# Substitutions in a nanobody against a Listeria metallo-endopeptidase

The target is an ImmA/IrrE family metallo-endopeptidase from Listeria monocytogenes, possibly a single domain of the full protein. The site is a patchwork of helices and loops, and the binder is a nanobody (VHH).

Target sequence: MEMSEYIQQQIKKLVNIHETRNPFIIAKEKRILVLKEDLGEVYGYYNRVNRIKMIHLNNRFPEERQLFTCAHELCHALIHHDENTPQLSKQTIVSEWKVEKEANYFATQLLIDESHLEHYIDTIDKIISFYGLPEEMKKYL

Starting nanobody: EVQLVESGGGLVQAGESLRLSCAASGSISLIIAMGWYRQPPGKQREGVAAIFGRDDTNYAESVKGRFAISKANAKNTVYLQMNSLRPEDTAVYYCKVDLMFEQYWGQGTQVTVSS

Predicted complex (target, then binder):
């Protein structure tokens, strides 16, 4: 099964179960703690302590970046939970490692709910702008 | 909960201008987009203009060059400047605000353009 097909199937299951694309709500319903703190230049990361899954978000960044980071780390929490995953940052957001590419694809596909179509937005640049996604996510559209 | 109040509609002659405004109030989280829609008599509602991101805009082809959308972030207010109005611009104009995962609509304001 191709990476994109597998990730899309996982998103479809999550949206069906949780009736939302909001990664904060999905995390809460999956009993994943979401912590907001000052992480310097790091956008966020996932870890697990005593079997408790945790997503850490940097409160120094705008809300739209925290939202994307939450969706990215949610992929680690749900799909990569037994793997060592890197911290997300300006440097690692372009990583070619499989788990990071999957997490970027997951976050982008989860957050794009097609509401931009009601505004006749159909260019990649405008879609990225509409959803507040990092510019690096253009390649996943 | 978010409330939208539209104003500025009315009756004008073809070729004249109107400026619509829409103020958002209440429990406002992250606004991702603000826009205008219209419903002409006997027709379905259609998109007119949107503003999003860092002042990116999108317009329906029928209004490009005549209408301009803008915003005042400090007031959570969006404006639609409508120039060179035509009788086919006659419609109820609705404000829409997109929050992340939520959307809100105004009550509508009537714009009537006579020939």
């Amino acid at each position: 099964m191709e990476m994109s097909e597998y990730i899309q199937q996982q998103i479809k299951k999550l949206v069906n179960i949780h009736e939302t694309r909001n990664p904060f709500i999905i995390a809460k319903e999956k009993r994943i703690l979401v912590l907001k703190e000052d992480l310097g230049e790091v956008y966020g990361y996932y870890n697990r302590v005593n079997r408790i899954k945790m997503i850490h978000l940097n409160n120094r960044f705008p809300e739209e970046r925290q939202l994307f980071t939450c969706a990215h780390e949610l992929c680690h929490a749900l799909i990569h939970h037994d793997e060592n995953t890197p911290q997300l940052s300006k440097q690692t957001i372009v990583s070619e490692w499989k788990v990071e590419k999957e997490a970027n694809y997951f976050a982008t596909q989860l957050l794009i709910d097609e509401s931009h179509l009601e505004h006749y937005i159909d260019t990649i640049d405008k879609i990225i702008s509409f959803y507040g996604l990092p510019e690096e996510m253009k390649k996943y559209l | 909960e978010v409330q939208l109040v539209e104003s500025g509609g009315g009756l004008v002659q073809a070729g004249e201008s109107l400026r619509l405004s829409c103020a958002a109030s209440g429990s406002i989280s992250l606004i991702i987009a603000m826009g205008w829609y219209r419903q002409p008599p006997g027709k379905q509602r259609e998109g007119v203009a949107a503003i999003f991101g860092r002042d990116d805009t999108n317009y329906a082809e029928s209004v490009k060059g005549r209408f301009a959308i803008s915003k005042a972030n400090a007031k959570n207010t969006v404006y639609l400047q409508m120039n060179s109005l035509r009788p086919e611009d006659t419609a109820v104009y609705y404000c829409k605000v997109d929050l992340m995962f939520e959307q809100y609509w105004g009550q509508g304001t009537q714009v009537t353009v006579s020939s």

The target's helices supply acidic E63, E64 and E118, nonpolar L67, L111 and F130, and polar H119, K126 and S129. Its loops add R21, N22, D113, Y120 and I121, among others. Numbering runs sequentially along each chain and follows no antibody scheme.

Every structure and outcome here is a computed prediction, untested in the laboratory. In each round, a script alters the working design, meaning the best one so far, and the result is compared with it.

## Round 1: G53P

Proline replaces G53, a glycine in the binder's CDR2 loop that only grazes target S129. The substitution is predicted to weaken binding and is dropped. Proline brushes target S129 and F130, while binder Y37 loses its hydrogen bond to target H119. The rigid ring may shift how the nanobody sits.

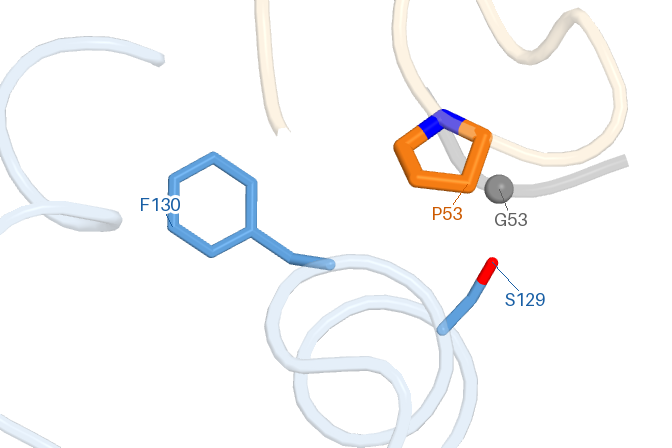
G53P near target S129 and F130, with the old side chain gray, the new one orange and target residues blue. In every panel, a dashed line is a polar contact in that particular model; some don't hold up in repeat predictions, and the text doesn't count them.

## Round 2: A50S

Binder A50, in CDR2, rests against target H119, and serine adds a hydroxyl to it. This is predicted to strengthen binding, so A50S enters the working design. S50 keeps the packing and adds a hydrogen bond to H119, which probably outweighs a few packing contacts lost elsewhere.

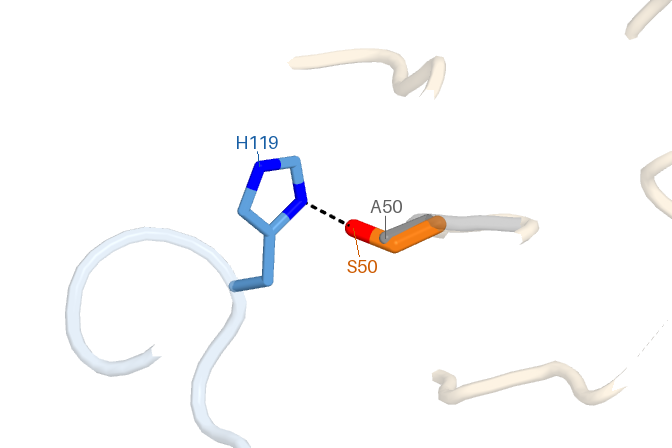
A50S beside target H119.

## Round 3: L30Y + N58Y

Both residues become tyrosine. In CDR1, L30 lies against target E63 and E64; in CDR2, N58 hydrogen-bonds to target K126 and the backbone of H119 and Y120. The pair is predicted to diminish binding greatly and is discarded. Y30 retains only E64, and Y58 trades the hydrogen bonds for packing against Y120. Either ring could be too bulky, but their effects cannot be separated.

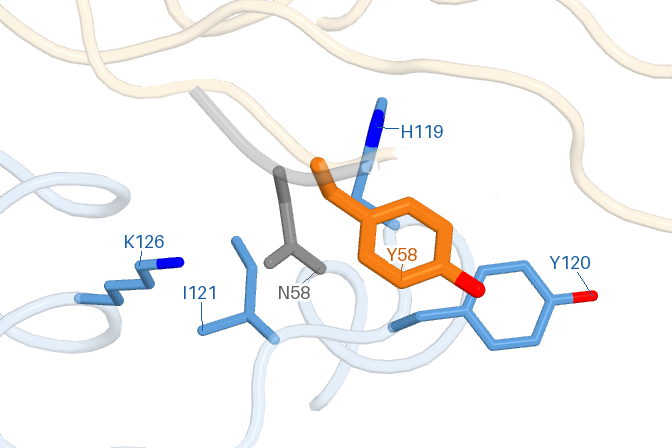
N58Y with target H119, Y120, I121 and K126.

## Round 4: F52T

Threonine replaces CDR2's F52, whose ring spans target I121, K126, S129 and F130. The variant is less likely to bind, by the model, and is set aside. T52 reaches only F130, and binder T57 and N58 lose hydrogen bonds to the target. In this design, the smaller side chain apparently gains too little to offset those losses.

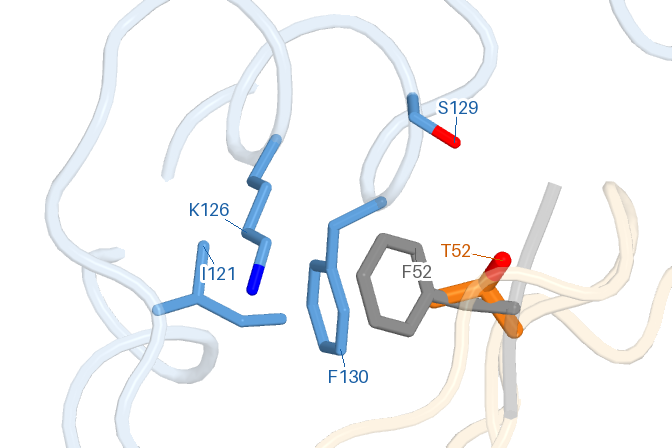
F52T among target I121, K126, S129 and F130.

## Round 5: G53K

Binder G53, with its faint contact to target S129, now becomes lysine. This is predicted to weaken binding sharply, so glycine stays. K53 forms a salt bridge with target E64, but binder A33 leaves target F130, and framework Y37 and G47 lose hydrogen bonds. Together with the proline result, this suggests that the loop needs glycine's smallness or flexibility.

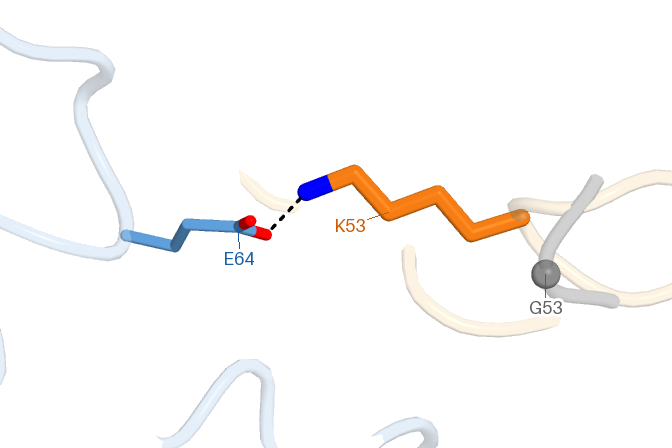
G53K and target E64, with the old binder laid onto the new pose.

## Round 6: D98T + F101I

Two CDR3 residues change: D98, which touches and hydrogen-bonds to target H119, and F101, which covers target R21, N22 and P23. By the model, the variant is far less likely to bind, and it is dropped. The nanobody cannot be placed reliably, so there are no new contacts to interpret or to assign blame with.

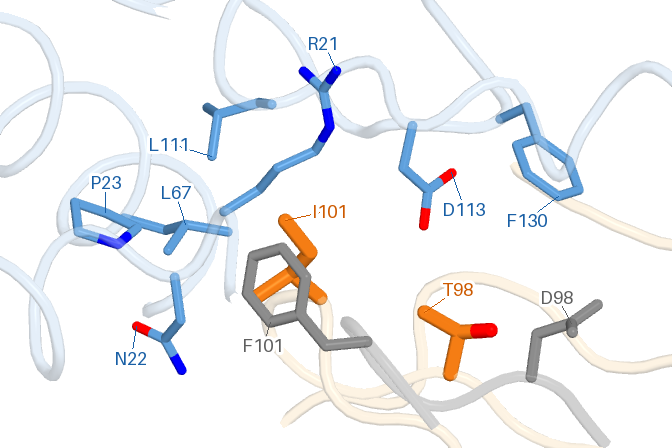
D98T + F101I with target R21, N22, P23, L67, L111, D113 and F130.

## Round 7: F101Y

Tyrosine adds a hydroxyl to binder F101, the ring lying over target R21, N22 and P23. The substitution is predicted to diminish binding greatly, and phenylalanine remains. Y101 hydrogen-bonds to the R21 backbone and touches R21, N22 and D113, but leaves P23. Fitting a polar tip here may cost more than the new bond returns.

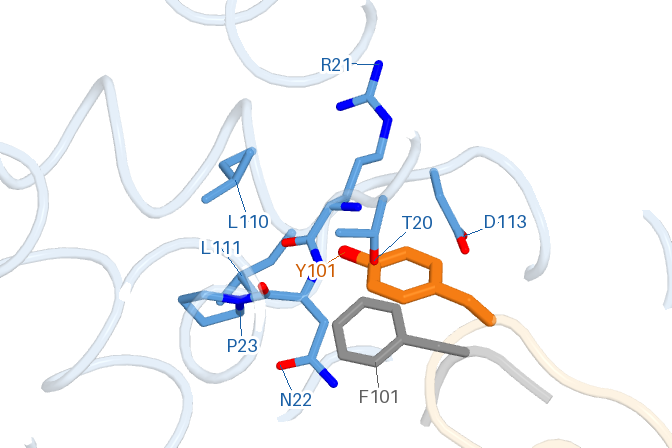
F101Y with target residues including R21, N22, P23 and D113.

## Round 8: I32Q

Glutamine replaces I32, a CDR1 residue that leans on target F130. Predicted binding is essentially unchanged, and the working design stays as it is. Q32 also leans on F130, suggesting that this contact does not require a branched, nonpolar side chain.

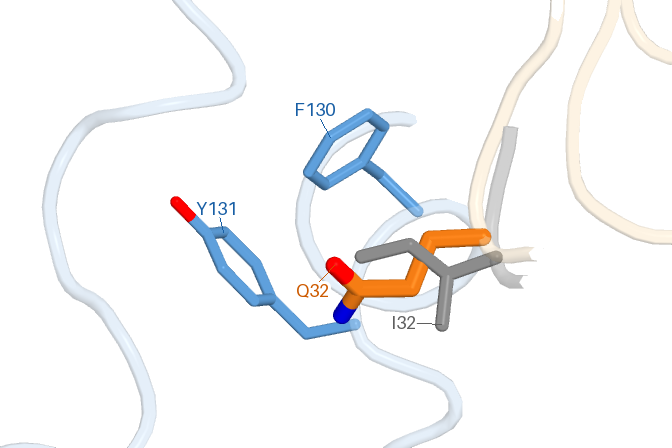
I32Q beside target F130 and Y131.

## Round 9: N58L

Binder N58, hydrogen-bonded to target K126 and the H119 and Y120 backbone, becomes leucine. The variant is about as likely to bind, by the model, and is not adopted. L58 nestles against target I121 and K126, so packing by a similarly sized residue seems able to replace those bonds.

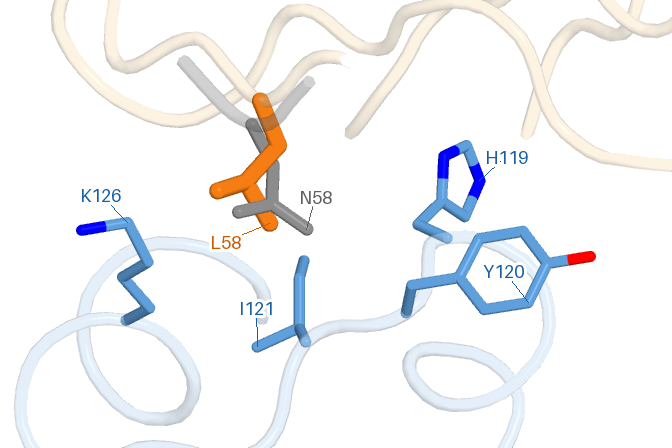
N58L with target H119, Y120, I121 and K126.

## Round 10: I32K

Lysine takes the place of binder I32, against target F130. This is predicted to boost binding, and I32K joins A50S in the working design. K32 lies along target F130 and Y131, forms a salt bridge with D113 and hydrogen-bonds to S115. Its hydrocarbon stem probably serves the aromatic rings while its tip supplies a charge that glutamine lacks.

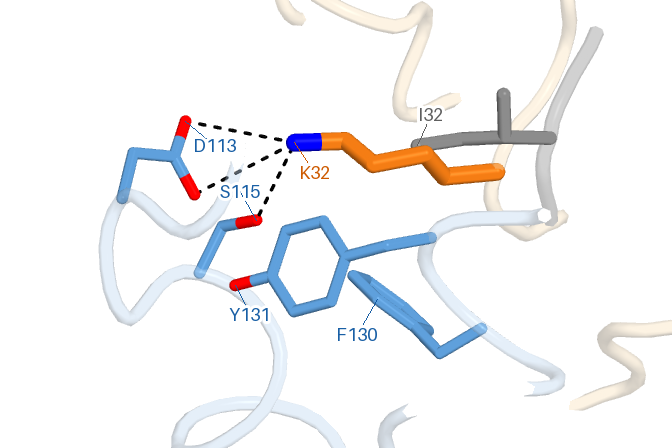
I32K with target D113, S115, F130 and Y131.

## Round 11: L30D

Binder L30, now touching target L67 as well as E63 and E64, becomes aspartate. The change is predicted to weaken binding and is discarded. D30 loses the packing and puts a negative charge near E63; both effects plausibly contribute.

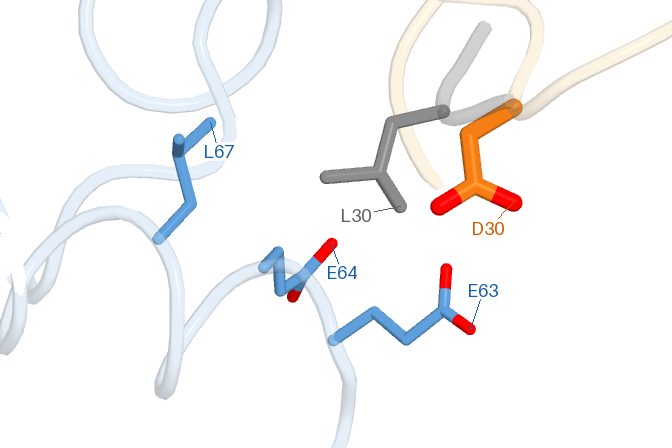
L30D near target E63, E64 and L67.

## Round 12: L30N

The same leucine, against target E63, E64 and L67, becomes asparagine. The variant is less likely to bind, by the model, so L30 stays. N30 hydrogen-bonds to E63 but gives up the packing. Since asparagine is neutral, lost packing is a better shared explanation for these two results than repulsion.

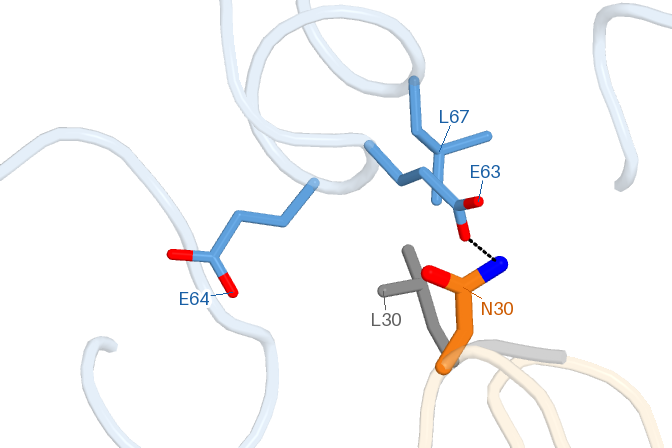
L30N near target E63, E64 and L67.

## Round 13: S50G + F101Q

Glycine replaces binder S50, the hydrogen-bond partner of target H119, and glutamine replaces F101, now against target R21, N22, L67 and L111. The pair is predicted to weaken binding severely and is dropped. No dependable bound arrangement emerges, so the loss of the hydroxyl, the ring or both could be responsible.

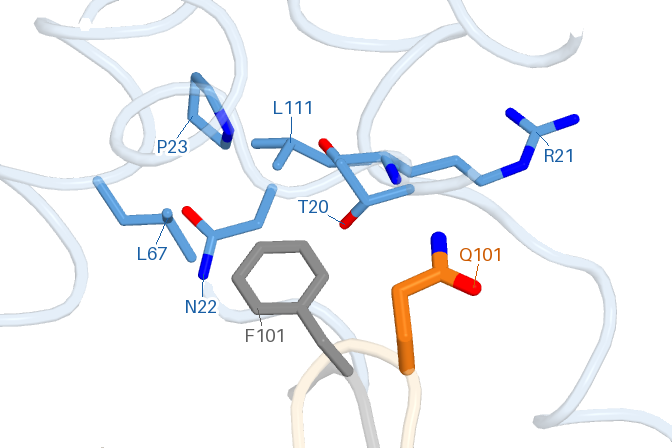
F101Q with target T20, R21, N22, P23, L67 and L111.

## Round 14: M100Y

In CDR3, M100 fits against target L67, L111 and Y131, and becomes tyrosine. Predicted binding holds roughly level, and methionine is retained. Y100 loses L111 but keeps the other contacts and hydrogen-bonds to the backbone of target Y131 and G132. Binder L30 also leaves L67, so gains and losses may cancel.

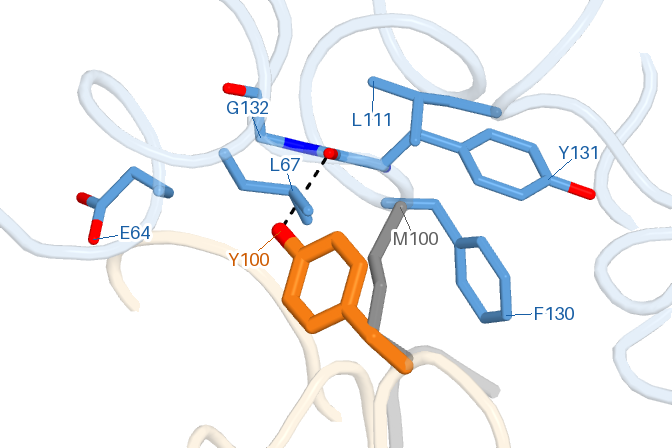
M100Y with target residues including L67, L111, Y131 and G132.

## Round 15: N58Y + M100V

Binder N58, bonded to target H119, Y120 and K126, becomes tyrosine, while M100, against target L67, L111 and Y131, becomes valine. The pair is predicted to diminish binding and is not kept. Y58 touches only Y120, and V100 only L67. Tyrosine at 58 is a suspect in two unfavorable pairs, although neither isolates it.

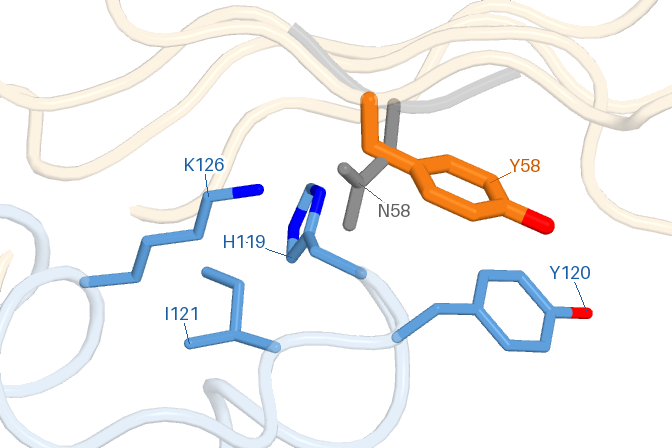
N58Y beside target H119, Y120, I121 and K126.

## Round 16: I31L + F52T

Leucine replaces CDR1's I31, which has no consistent target contact, and threonine replaces binder F52, now against target I121, K126 and F130. The pair is predicted to strengthen binding, and both enter the working design.

L31 only skims F130, while T52 touches it and hydrogen-bonds to target S129. Binder S29 gains a hydrogen bond to target E63, and binder R54 a salt bridge to target E64, although N58 loses its bonds to the target backbone. F52T alone is unfavorable in round 4, so L31, the K32 acquired since, or both may let the loops settle differently. Neither new substitution can take sole credit.

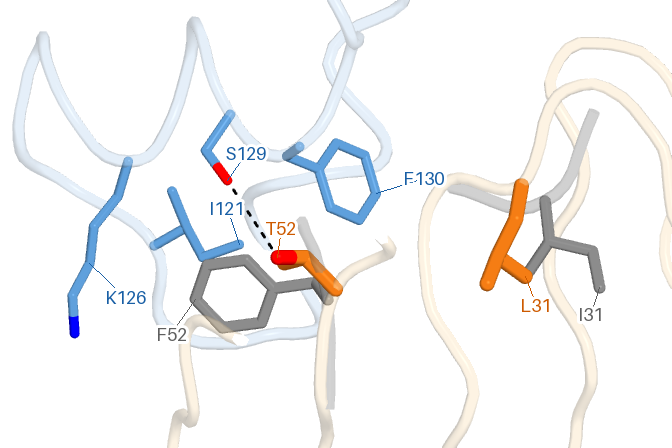
I31L + F52T with target I121, K126, S129 and F130.

## Round 17: F101K

Lysine replaces binder F101, which rests on target R21, N22 and L67. The variant is far less likely to bind, by the model, and is discarded. K101 barely reaches N22. Lost ring packing is a likely cause, perhaps compounded by bringing a positive charge toward R21.

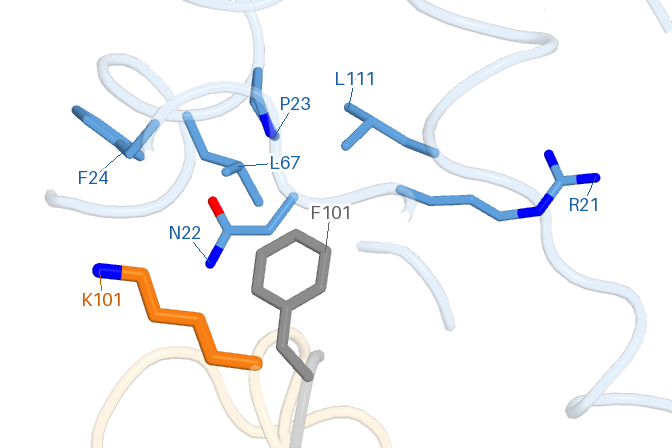
K101 in place of F101, with target R21, N22, P23, F24, L67 and L111.

## The final design: I31L + I32K + A50S + F52T

The best design overall is the working design from round 16. By the model, it is far more likely to bind than the starting nanobody, and its interface is predicted with confidence.

Final nanobody: EVQLVESGGGLVQAGESLRLSCAASGSISLLKAMGWYRQPPGKQREGVASITGRDDTNYAESVKGRFAISKANAKNTVYLQMNSLRPEDTAVYYCKVDLMFEQYWGQGTQVTVSS

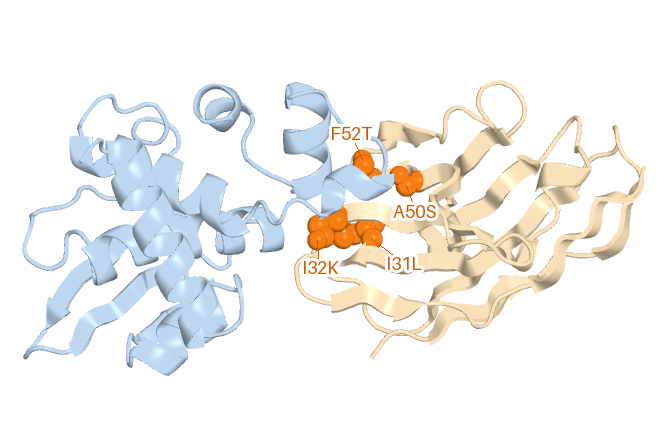
The final complex, with the target pale blue, the binder pale orange and side chains that differ from the start as orange spheres.

## What this target wants from a binder

The predictions favor nonpolar packing around target L67, supplied by binder L30, M100 and F101. Phenylalanine at 101 looks especially important, since even tyrosine fares much worse. Leucine suits position 30 despite the nearby target acids, while position 100 accepts methionine or tyrosine.

They also favor polar groups that add a bond while preserving packing: lysine at 32, reaching past target F130 to D113 and S115, and serine at 50, against target H119. Threonine at 52 is favored only in the design that also has L31 and K32. Position 58 takes asparagine or leucine. In the final model, binder R54 pairs with target E64 and E135, and binder K96 with target E118, though neither position is varied.

The predictions argue against proline or lysine at 53, short polar residues at 30, polar or charged groups at 101 and, less certainly, tyrosine at 58. A new hydrogen bond or salt bridge does not by itself improve predicted binding; it must be weighed against the contacts given up.